The target is Cmr5, a protein of bacterial type III-B CRISPR systems: MTHPTLEQQRAQNAWDVSANYDKELVNIAKGLPALIMNSGLMQVLAFCHDKGGKHEKVATDLRQWLSTRRIGELNNADFNAVMQALLNAKPHDYQRINAEAFAWLKWLRQMAAARVKQ

The starting binder is this nanobody: QLQLVETGGGLVKPGGSLRLSCVVSGFSLTDHVMAWVRQAPGKELEWVSSIFDMGKYKYYEDSVKGRFTISTDNAKNTLYLQMSSLKPEDTAVYYCARLPMKPSSSGDGNIHWGQGTQVTVSS

Structure prediction before any mutation:
Amino acid sequence: MTHPTLEQQRAQNAWDVSANYDKELVNIAKGLPALIMNSGLMQVLAFCHDKGGKHEKVATDLRQWLSTRRIGELNNADFNAVMQALLNAKPHDYQRINAEAFAWLKWLRQMAAARVKQ
Amino acid sequence: QLQLVETGGGLVKPGGSLRLSCVVSGFSLTDHVMAWVRQAPGKELEWVSSIFDMGKYKYYEDSVKGRFTISTDNAKNTLYLQMSSLKPEDTAVYYCARLPMKPSSSGDGNIHWGQGTQVTVSS
């Protein structure tokens, strides 16, 4: 086996974090891409953090994945650290972080749905 | 010596059919979620279908529902994807994958990927 591609790494992480997702977490994960498209990544992360509970669980899993990519200053999954990194991001880094969020959430929503049926 | 080997790809006209096979060795199909994942030219990987528990649980991505059927033959350690009503958009390399049922901390928690088989749907 060769070194895993970035897409394979996204898939592996999404499979790992979805192991304990229940139906409500799956529904939250399925809705996040549309929320981010409509309101922006920072606003959605802030909404989930303020709401807490299962919203914050999914948002934490997303922040943890994003921090592994080390784009711009985003290398720490802590809510305040992620928000600061996004505020400081140059436009191309912000777009890369945003694209990474969508790429990972694509895997998460499909894998979490498939895994709940297990 | 875990292996997943995909076969059955090829060139087919729109509206046609193909059956992909994934012969596995080194593990039992019944103990794992098995999946088909595809990558179209210039695109990211896309989950297509998955199967668990001898076919009791099946999942299909919306764009392939009603056209693709996932199945297994456990006696042959083979996973299948029956594709029908094929469209140019289905053109991709198709991979089979084994998804772990154990936590990543308990040993082999990695997704294992085959090397892929090319499907081309063209006039």
């Amino acid at each position: 086996m060769t070194h895993p591609t970035l897409e394979q790494q996204r898939a592996q992480n999404a499979w790992d974090v979805s192991a304990n997702y229940d139906k409500e977490l799956v529904n939250i994960a399925k809705g996040l891409p549309a929320l981010i498209m409509n309101s922006g990544l920072m606003q959605v992360l802030a909404f989930c953090h303020d709401k807490g509970g299962k919203h914050e669980k999914v948002a934490t899993d997303l922040r943890q994945w994003l921090s592994t990519r080390r784009i711009g200053e985003l290398n720490n999954a802590d809510f305040n650290a992620v928000m600061q990194a996004l505020l400081n991001a140059k436009p191309h880094d912000y777009q890369r972080i945003n694209a990474e969020a969508f790429a990972w959430l694509k895997w998460l929503r499909q894998m979490a749905a498939a895994r709940v049926k297990q | 010596q875990l292996q997943l080997v995909e076969t059955g790809g090829g060139l087919v006209k729109p509206g046609g059919s193909l059956r992909l096979s994934c012969v596995v060795s080194g593990f039992s199909l019944t103990d794992h979620v098995m999946a088909w994942v595809r990558q179209a030219p210039g695109k990211e990987l896309e989950w297509v279908s998955s199967i668990f528990d001898m076919g009791k649980y099946k999942y299909y991505e919306d764009s392939v529902k009603g056209r693709f059927t996932i199945s297994t033959d456990n006696a042959k350690n083979t996973l299948y994807l029956q594709m029908s009503s094929l469209k140019p958009e289905d053109t991709a390399v198709y991979y089979c994958a084994r998804l772990p049922m154990k936590p990543s901390s308990s040993g082999d928690g990695n997704i294992h990927w085959g090397q892929g088989t090319q499907v081309t749907v063209s006039s």

Residues are numbered sequentially along each chain, without an antibody numbering scheme. The site is mostly helical and spans two stretches of the target, Glu7 to Asp16 and Lys106 to Gln118. Binder framework residues Glu44, Leu45, Trp47 and Trp113 cover a patch that includes target Glu7, Ala11, Trp107 and Met111. CDR3 meets target Gln12 and Trp15, while CDR2 lies against Ala114, Lys117 and Gln118.

Each step mutates the best design so far, which I call the parent sequence. All the structures here, and every gain, loss or tie, are computational estimates rather than measurements.

Introduce Gly109Asp and what you get is a steep decline in predicted binding. In the parent sequence, this CDR3 glycine makes a backbone hydrogen bond to target Gln12, whereas the variant cannot be placed reliably on the target. One possible reason is that the new carboxylate would sit near target Asp16, bringing two negative charges together. The mutation is dropped.

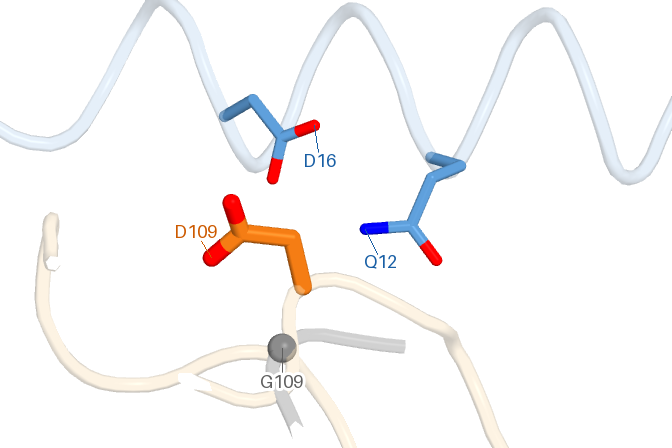
Gly109Asp is laid onto the parent's pose near target Gln12 and Asp16, with the old residue gray, the new side chain orange and the target residues blue. The close-ups each come from a single predicted structure, whose polar contacts are dashed; the text follows the consensus of the predictions, so the two can differ.

In comparison to the parent sequence, the binder carrying Val33Ile/Tyr59Gln/Met101Thr shows a large loss of predicted affinity. Beforehand, Val33 in CDR1 rests on target Trp15, Tyr59 in CDR2 covers target Ala114, and Met101 in CDR3 grazes target Arg115 and Gln118. Afterwards there is no dependable model of the complex. Removing an aromatic ring from over a small alanine could cost packing, but the three effects cannot be separated, and none of the mutations is kept.

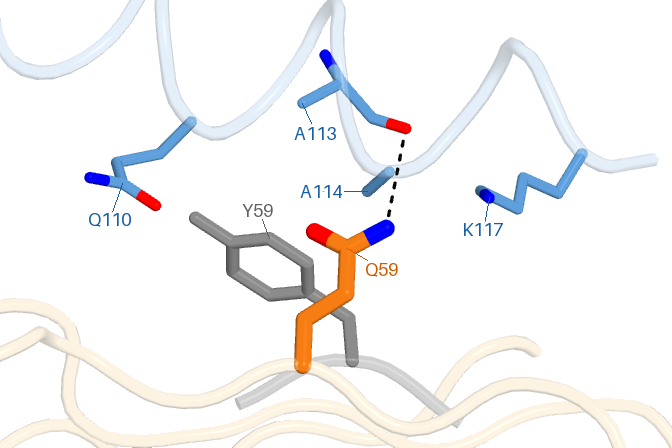
Tyr59Gln is shown with target Gln110, Ala113, Ala114 and Lys117.

Modelled binding strength for the Lys58Ile variant seems about level with the parent sequence. Although its CDR2 neighbours Tyr57 and Tyr59 both touch the target, position 58 makes no lasting contact as either lysine or isoleucine. That probably explains why losing the charge matters so little. Lys58 stays.

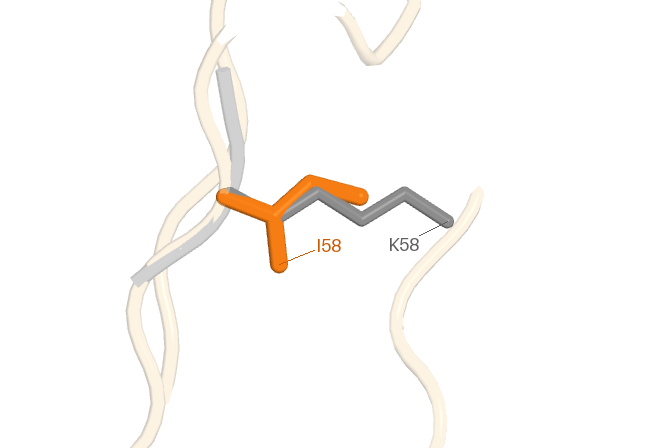
Lys58Ile is shown with no target residue close enough to draw.

The predicted affinity for Leu99Lys is severely compromised. Leu99 in CDR3 lies against the indole ring of target Trp15, and with lysine there the binder finds no convincing placement. The likely problem is the cost of burying a charge between target Trp15 and Met111, neither of which can neutralize it. The parent sequence is retained.

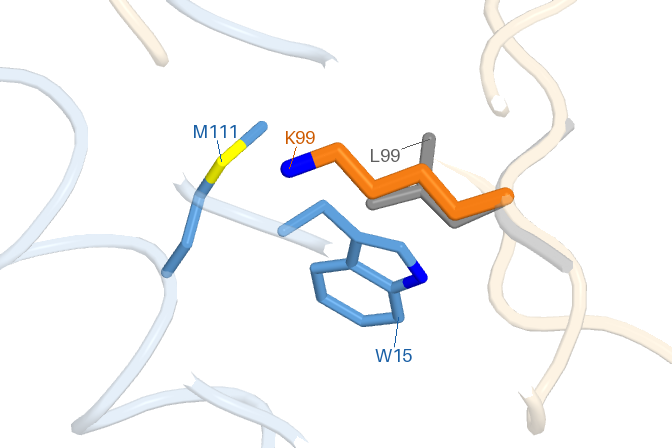
Leu99Lys is laid onto the parent's pose beside target Trp15 and Met111.

If we introduce Tyr57Trp/Gly109Asn/His112Trp, what we see is much looser computed binding. In the parent sequence, Tyr57 leans on target Lys117, Gly109 hydrogen-bonds to target Gln12, and His112 in CDR3 has no stable partner. The variant's position is too uncertain to read contacts from. All three residues grow, so crowding is plausible, but no single one can be blamed. The set is discarded.

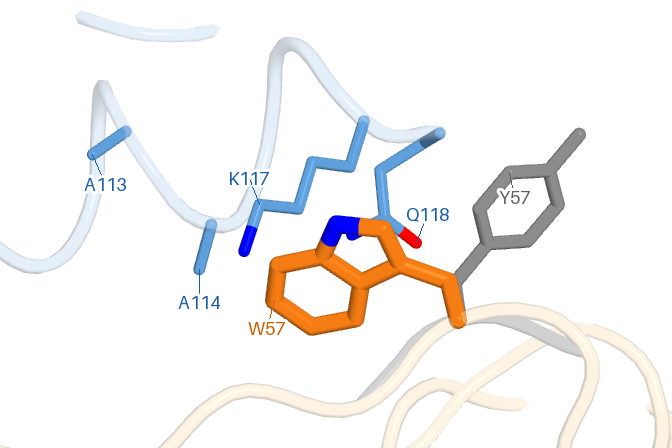
Tyr57Trp is laid onto the parent's pose with target Ala113, Ala114, Lys117 and Gln118.

Under Leu99Trp, binding to the target is predicted to be far worse. The leucine's contact with target Trp15 again gives way to a complex with no well-defined arrangement. Tryptophan is largely nonpolar, so being hydrophobic is apparently not enough here, and its rigid double ring may be too large for the space. Leu99 stays.

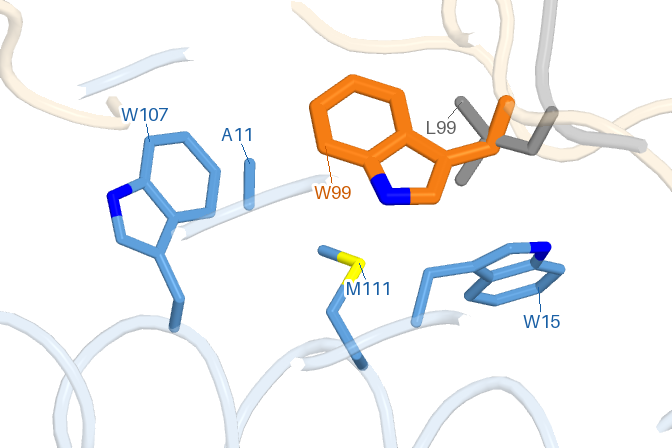
Leu99Trp is shown among target Ala11, Trp15, Trp107 and Met111.

Introduce Met101Leu and you get an improvement in predicted binding. The methionine only brushes target Arg115 and Gln118, and the leucine only brushes Arg115, so direct contacts explain little. Elsewhere, binder Ile111 picks up packing against target Trp15, which suggests that the shorter, branched side chain lets CDR3 settle differently. This variant becomes the parent sequence.

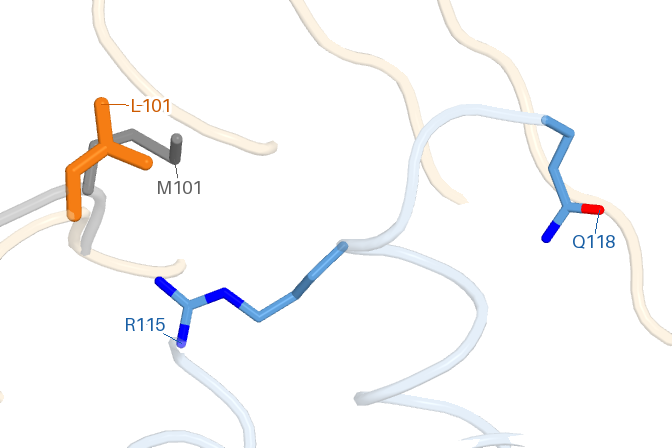
Met101Leu is shown with target Arg115 and Gln118.

Compared with that parent, the binder carrying His32Ala/Phe52Ser shows a gain in modelled affinity. Neither position 32 in CDR1 nor position 52 in CDR2 holds a steady target contact before or after this step, although Phe52 touches target Gln118 in the starting design.

The contacts change in CDR3 instead: Leu99 now reaches target Met111 and Leu101 meets target Trp15, while Pro100 stops packing against that tryptophan. Trimming two rings may give the loops room to rearrange, though the share due to each is unknown. Both mutations are carried forward.

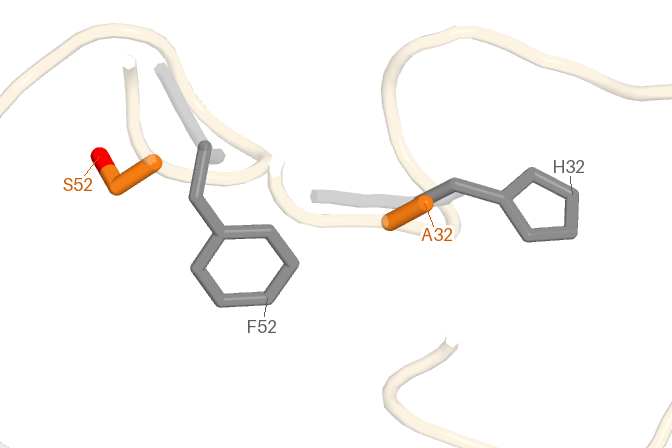
Phe52Ser and His32Ala are shown with no target residue near enough to draw.

Computed binding strength for the Leu99Met/Pro100Asp/Ser105Glu variant seems far lower than for the parent sequence. Met99 keeps the leucine's contacts with target Trp15 and Met111, and position 105 in CDR3 has no regular partner either way. Asp100 retains the proline's backbone hydrogen bond to target Trp15 but loses the one to Arg115, and binder Trp113 comes away from target Ala11. Replacing proline may loosen the loop, but this step does not isolate that effect. The parent sequence stands.

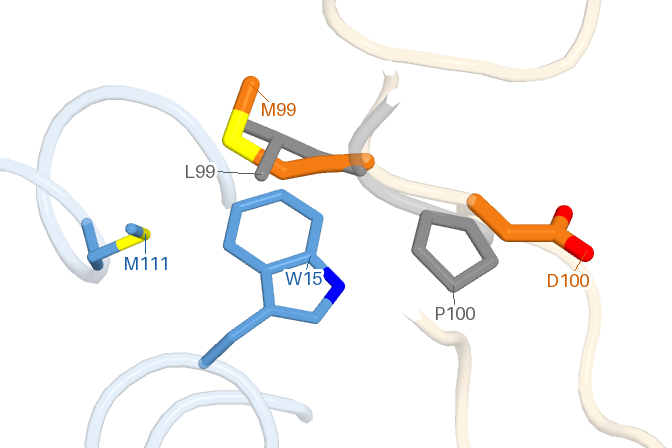
Leu99Met and Pro100Asp are shown with target Trp15 and Met111.

The expected affinity for Leu99Gln/Gly109Lys/Asn110Arg is essentially unaltered. Gln99 still lies against target Trp15 and Met111, Lys109 keeps the backbone hydrogen bond to target Gln12, and Arg110 in CDR3 skims Gln12 as the asparagine does. Binder Pro100 loses its bond to target Arg115.

In this combination, then, position 99 accepts a neutral polar residue of roughly leucine's size, and position 109 need not be glycine. Tolerance of lysine there fits the idea that target Asp16 repels an aspartate, although the parent sequence differs between those steps and gains could be masking losses. The mutations are not adopted.

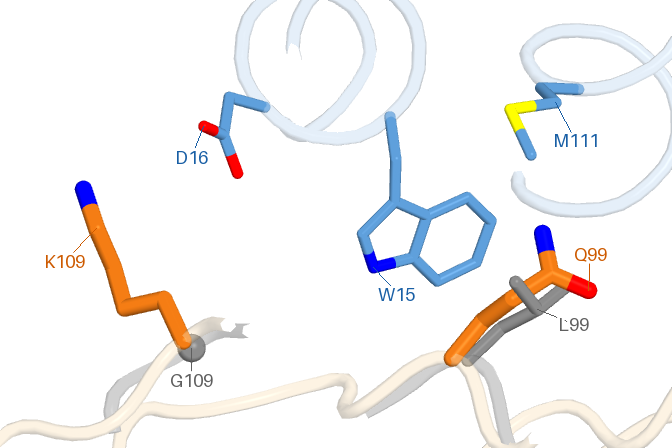
Leu99Gln and Gly109Lys are shown with target Trp15, Asp16 and Met111.

If we introduce Leu99Phe/Ile111His, we see much looser predicted binding. Phe99 touches the same two target residues as the leucine. His111 in CDR3 keeps the isoleucine's contacts with target Gln12 and Trp15 but no longer covers Ala11.

Further away, binder Ser104 gains a hydrogen bond to target Asp16. Against that, target Glu7 loses its packing with binder Glu44 and its backbone bond with Leu45, and binder Pro100 loses its bond to target Arg115. One or both new rings may be shifting the binder enough to disturb its framework contacts. Neither is kept.

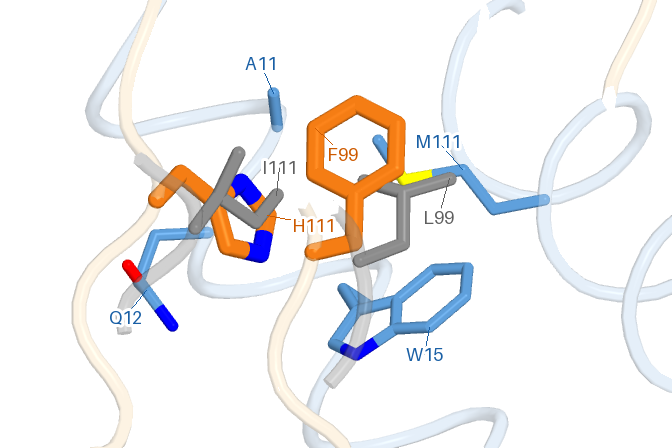
Ile111His and Leu99Phe are shown with target Ala11, Gln12, Trp15 and Met111.

Under Pro100Lys, modelled binding is worse. The backbone hydrogen bond to target Trp15 survives, but the one to Arg115 goes. Binder Leu99 also leaves target Met111 and Gly109 releases target Gln12, while binder Asn110 gains hydrogen bonds to Gln12 and Asp16. Such widespread change from one mutation suggests that the proline ring helps set the shape of CDR3, and the new bonds apparently do not make up for its loss. Pro100 stays.

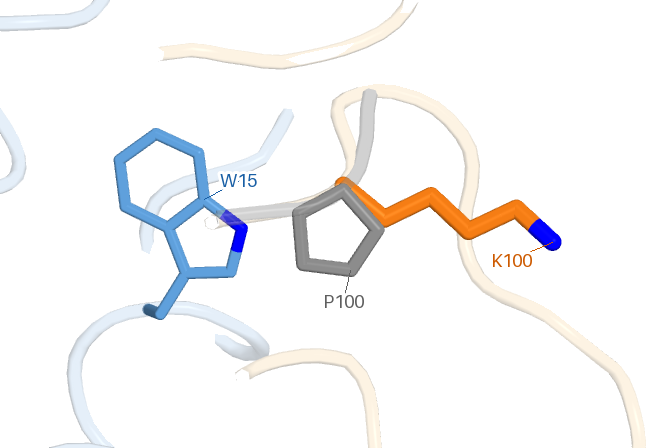
Pro100Lys is shown beside target Trp15.

Introduce Leu99Ile/Pro100Leu/Gly109Ala and what you get is a sharp decline in computed binding. In the parent sequence these positions engage target Trp15, Met111, Arg115 and Gln12, but the variant yields no trustworthy complex. The mutations look mild, yet each alters backbone preferences by adding a beta branch, removing the proline ring or restricting a glycine. A change in loop shape is therefore a reasonable guess, and all three are dropped.

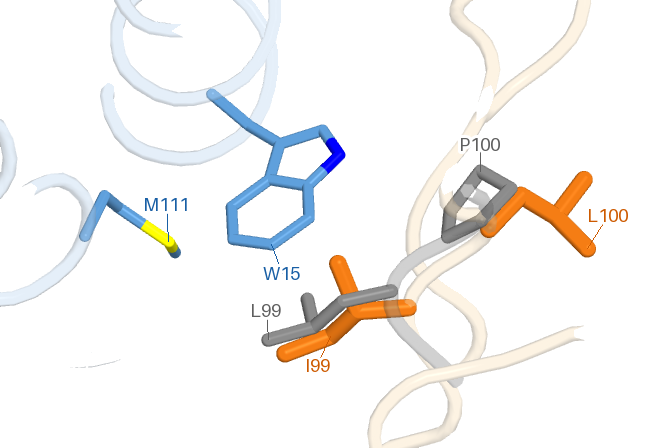
Leu99Ile and Pro100Leu are shown with target Trp15 and Met111.

In comparison to the parent sequence, the binder carrying Met54Asp/Ser105Glu/Asn110Ser shows a gain in predicted affinity. Met54 in CDR2 has no persistent contact, whereas Asp54 forms a salt bridge with target Lys117, and the neighbouring binder Asp53 now does too. Position 105 still lacks a partner, position 110 still only grazes target Gln12, and Pro100 loses its bond to target Arg115. Pairing two acids with the lysine is the most visible explanation, though Met54Asp is not tested alone. All three mutations enter the parent sequence.

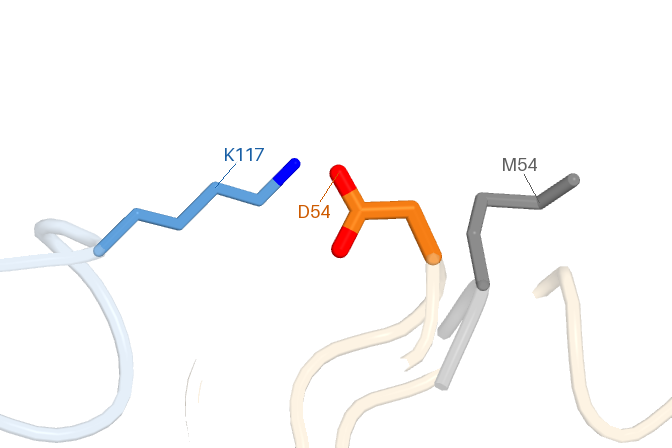
Met54Asp is shown with target Lys117.

Predicted binding strength for the Ser110Asn variant seems level with the new parent. This restores the original residue, and both side chains make only glancing contact with target Gln12. The preceding gain therefore probably comes from Asp54, Glu105 or both. Ser110 stays.

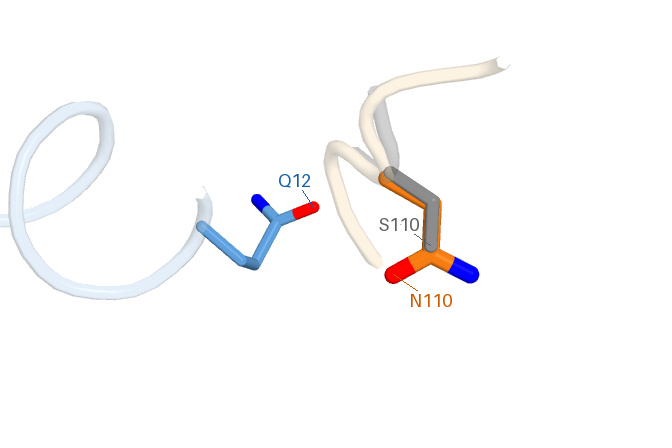
Ser110Asn is shown with target Gln12.

The best design overall carries His32Ala/Phe52Ser/Met54Asp/Met101Leu/Ser105Glu/Asn110Ser and is predicted to bind far better than the starting nanobody: QLQLVETGGGLVKPGGSLRLSCVVSGFSLTDAVMAWVRQAPGKELEWVSSISDDGKYKYYEDSVKGRFTISTDNAKNTLYLQMSSLKPEDTAVYYCARLPLKPSESGDGSIHWGQGTQVTVSS

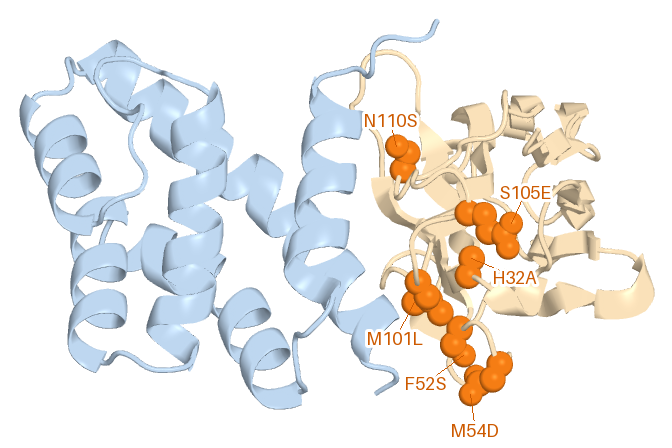
The whole final complex is shown with the target pale blue, the binder pale orange and the side chains that differ from the start as orange spheres.

For this target, the predictions favor a binder that surrounds Trp15 with medium-sized aliphatic side chains, here Val33, Leu99, Leu101 and Ile111. They also favor proline at binder position 100 and a CDR3 shape that allows backbone hydrogen bonds to target Trp15 and Gln12. The framework supplies a second nonpolar surface, with Val37, Leu45 and Trp47 on target Trp107 and Trp113 on target Gln8 and Ala11, while Glu44 pairs with target Lys106. No step tests those framework positions. In CDR2, the favored arrangement has a small residue at 52, acids at 53 and 54 facing target Lys117, and tyrosines at 57 and 59 against the end of the target chain.

The changes to avoid in the binder, according to the predictions, are lysine or tryptophan at 99, aspartate at 109 and loss of the proline at 100. Rings at 99 and 111 together also fare poorly, while positions 58 and 110 tolerate the substitutions tried.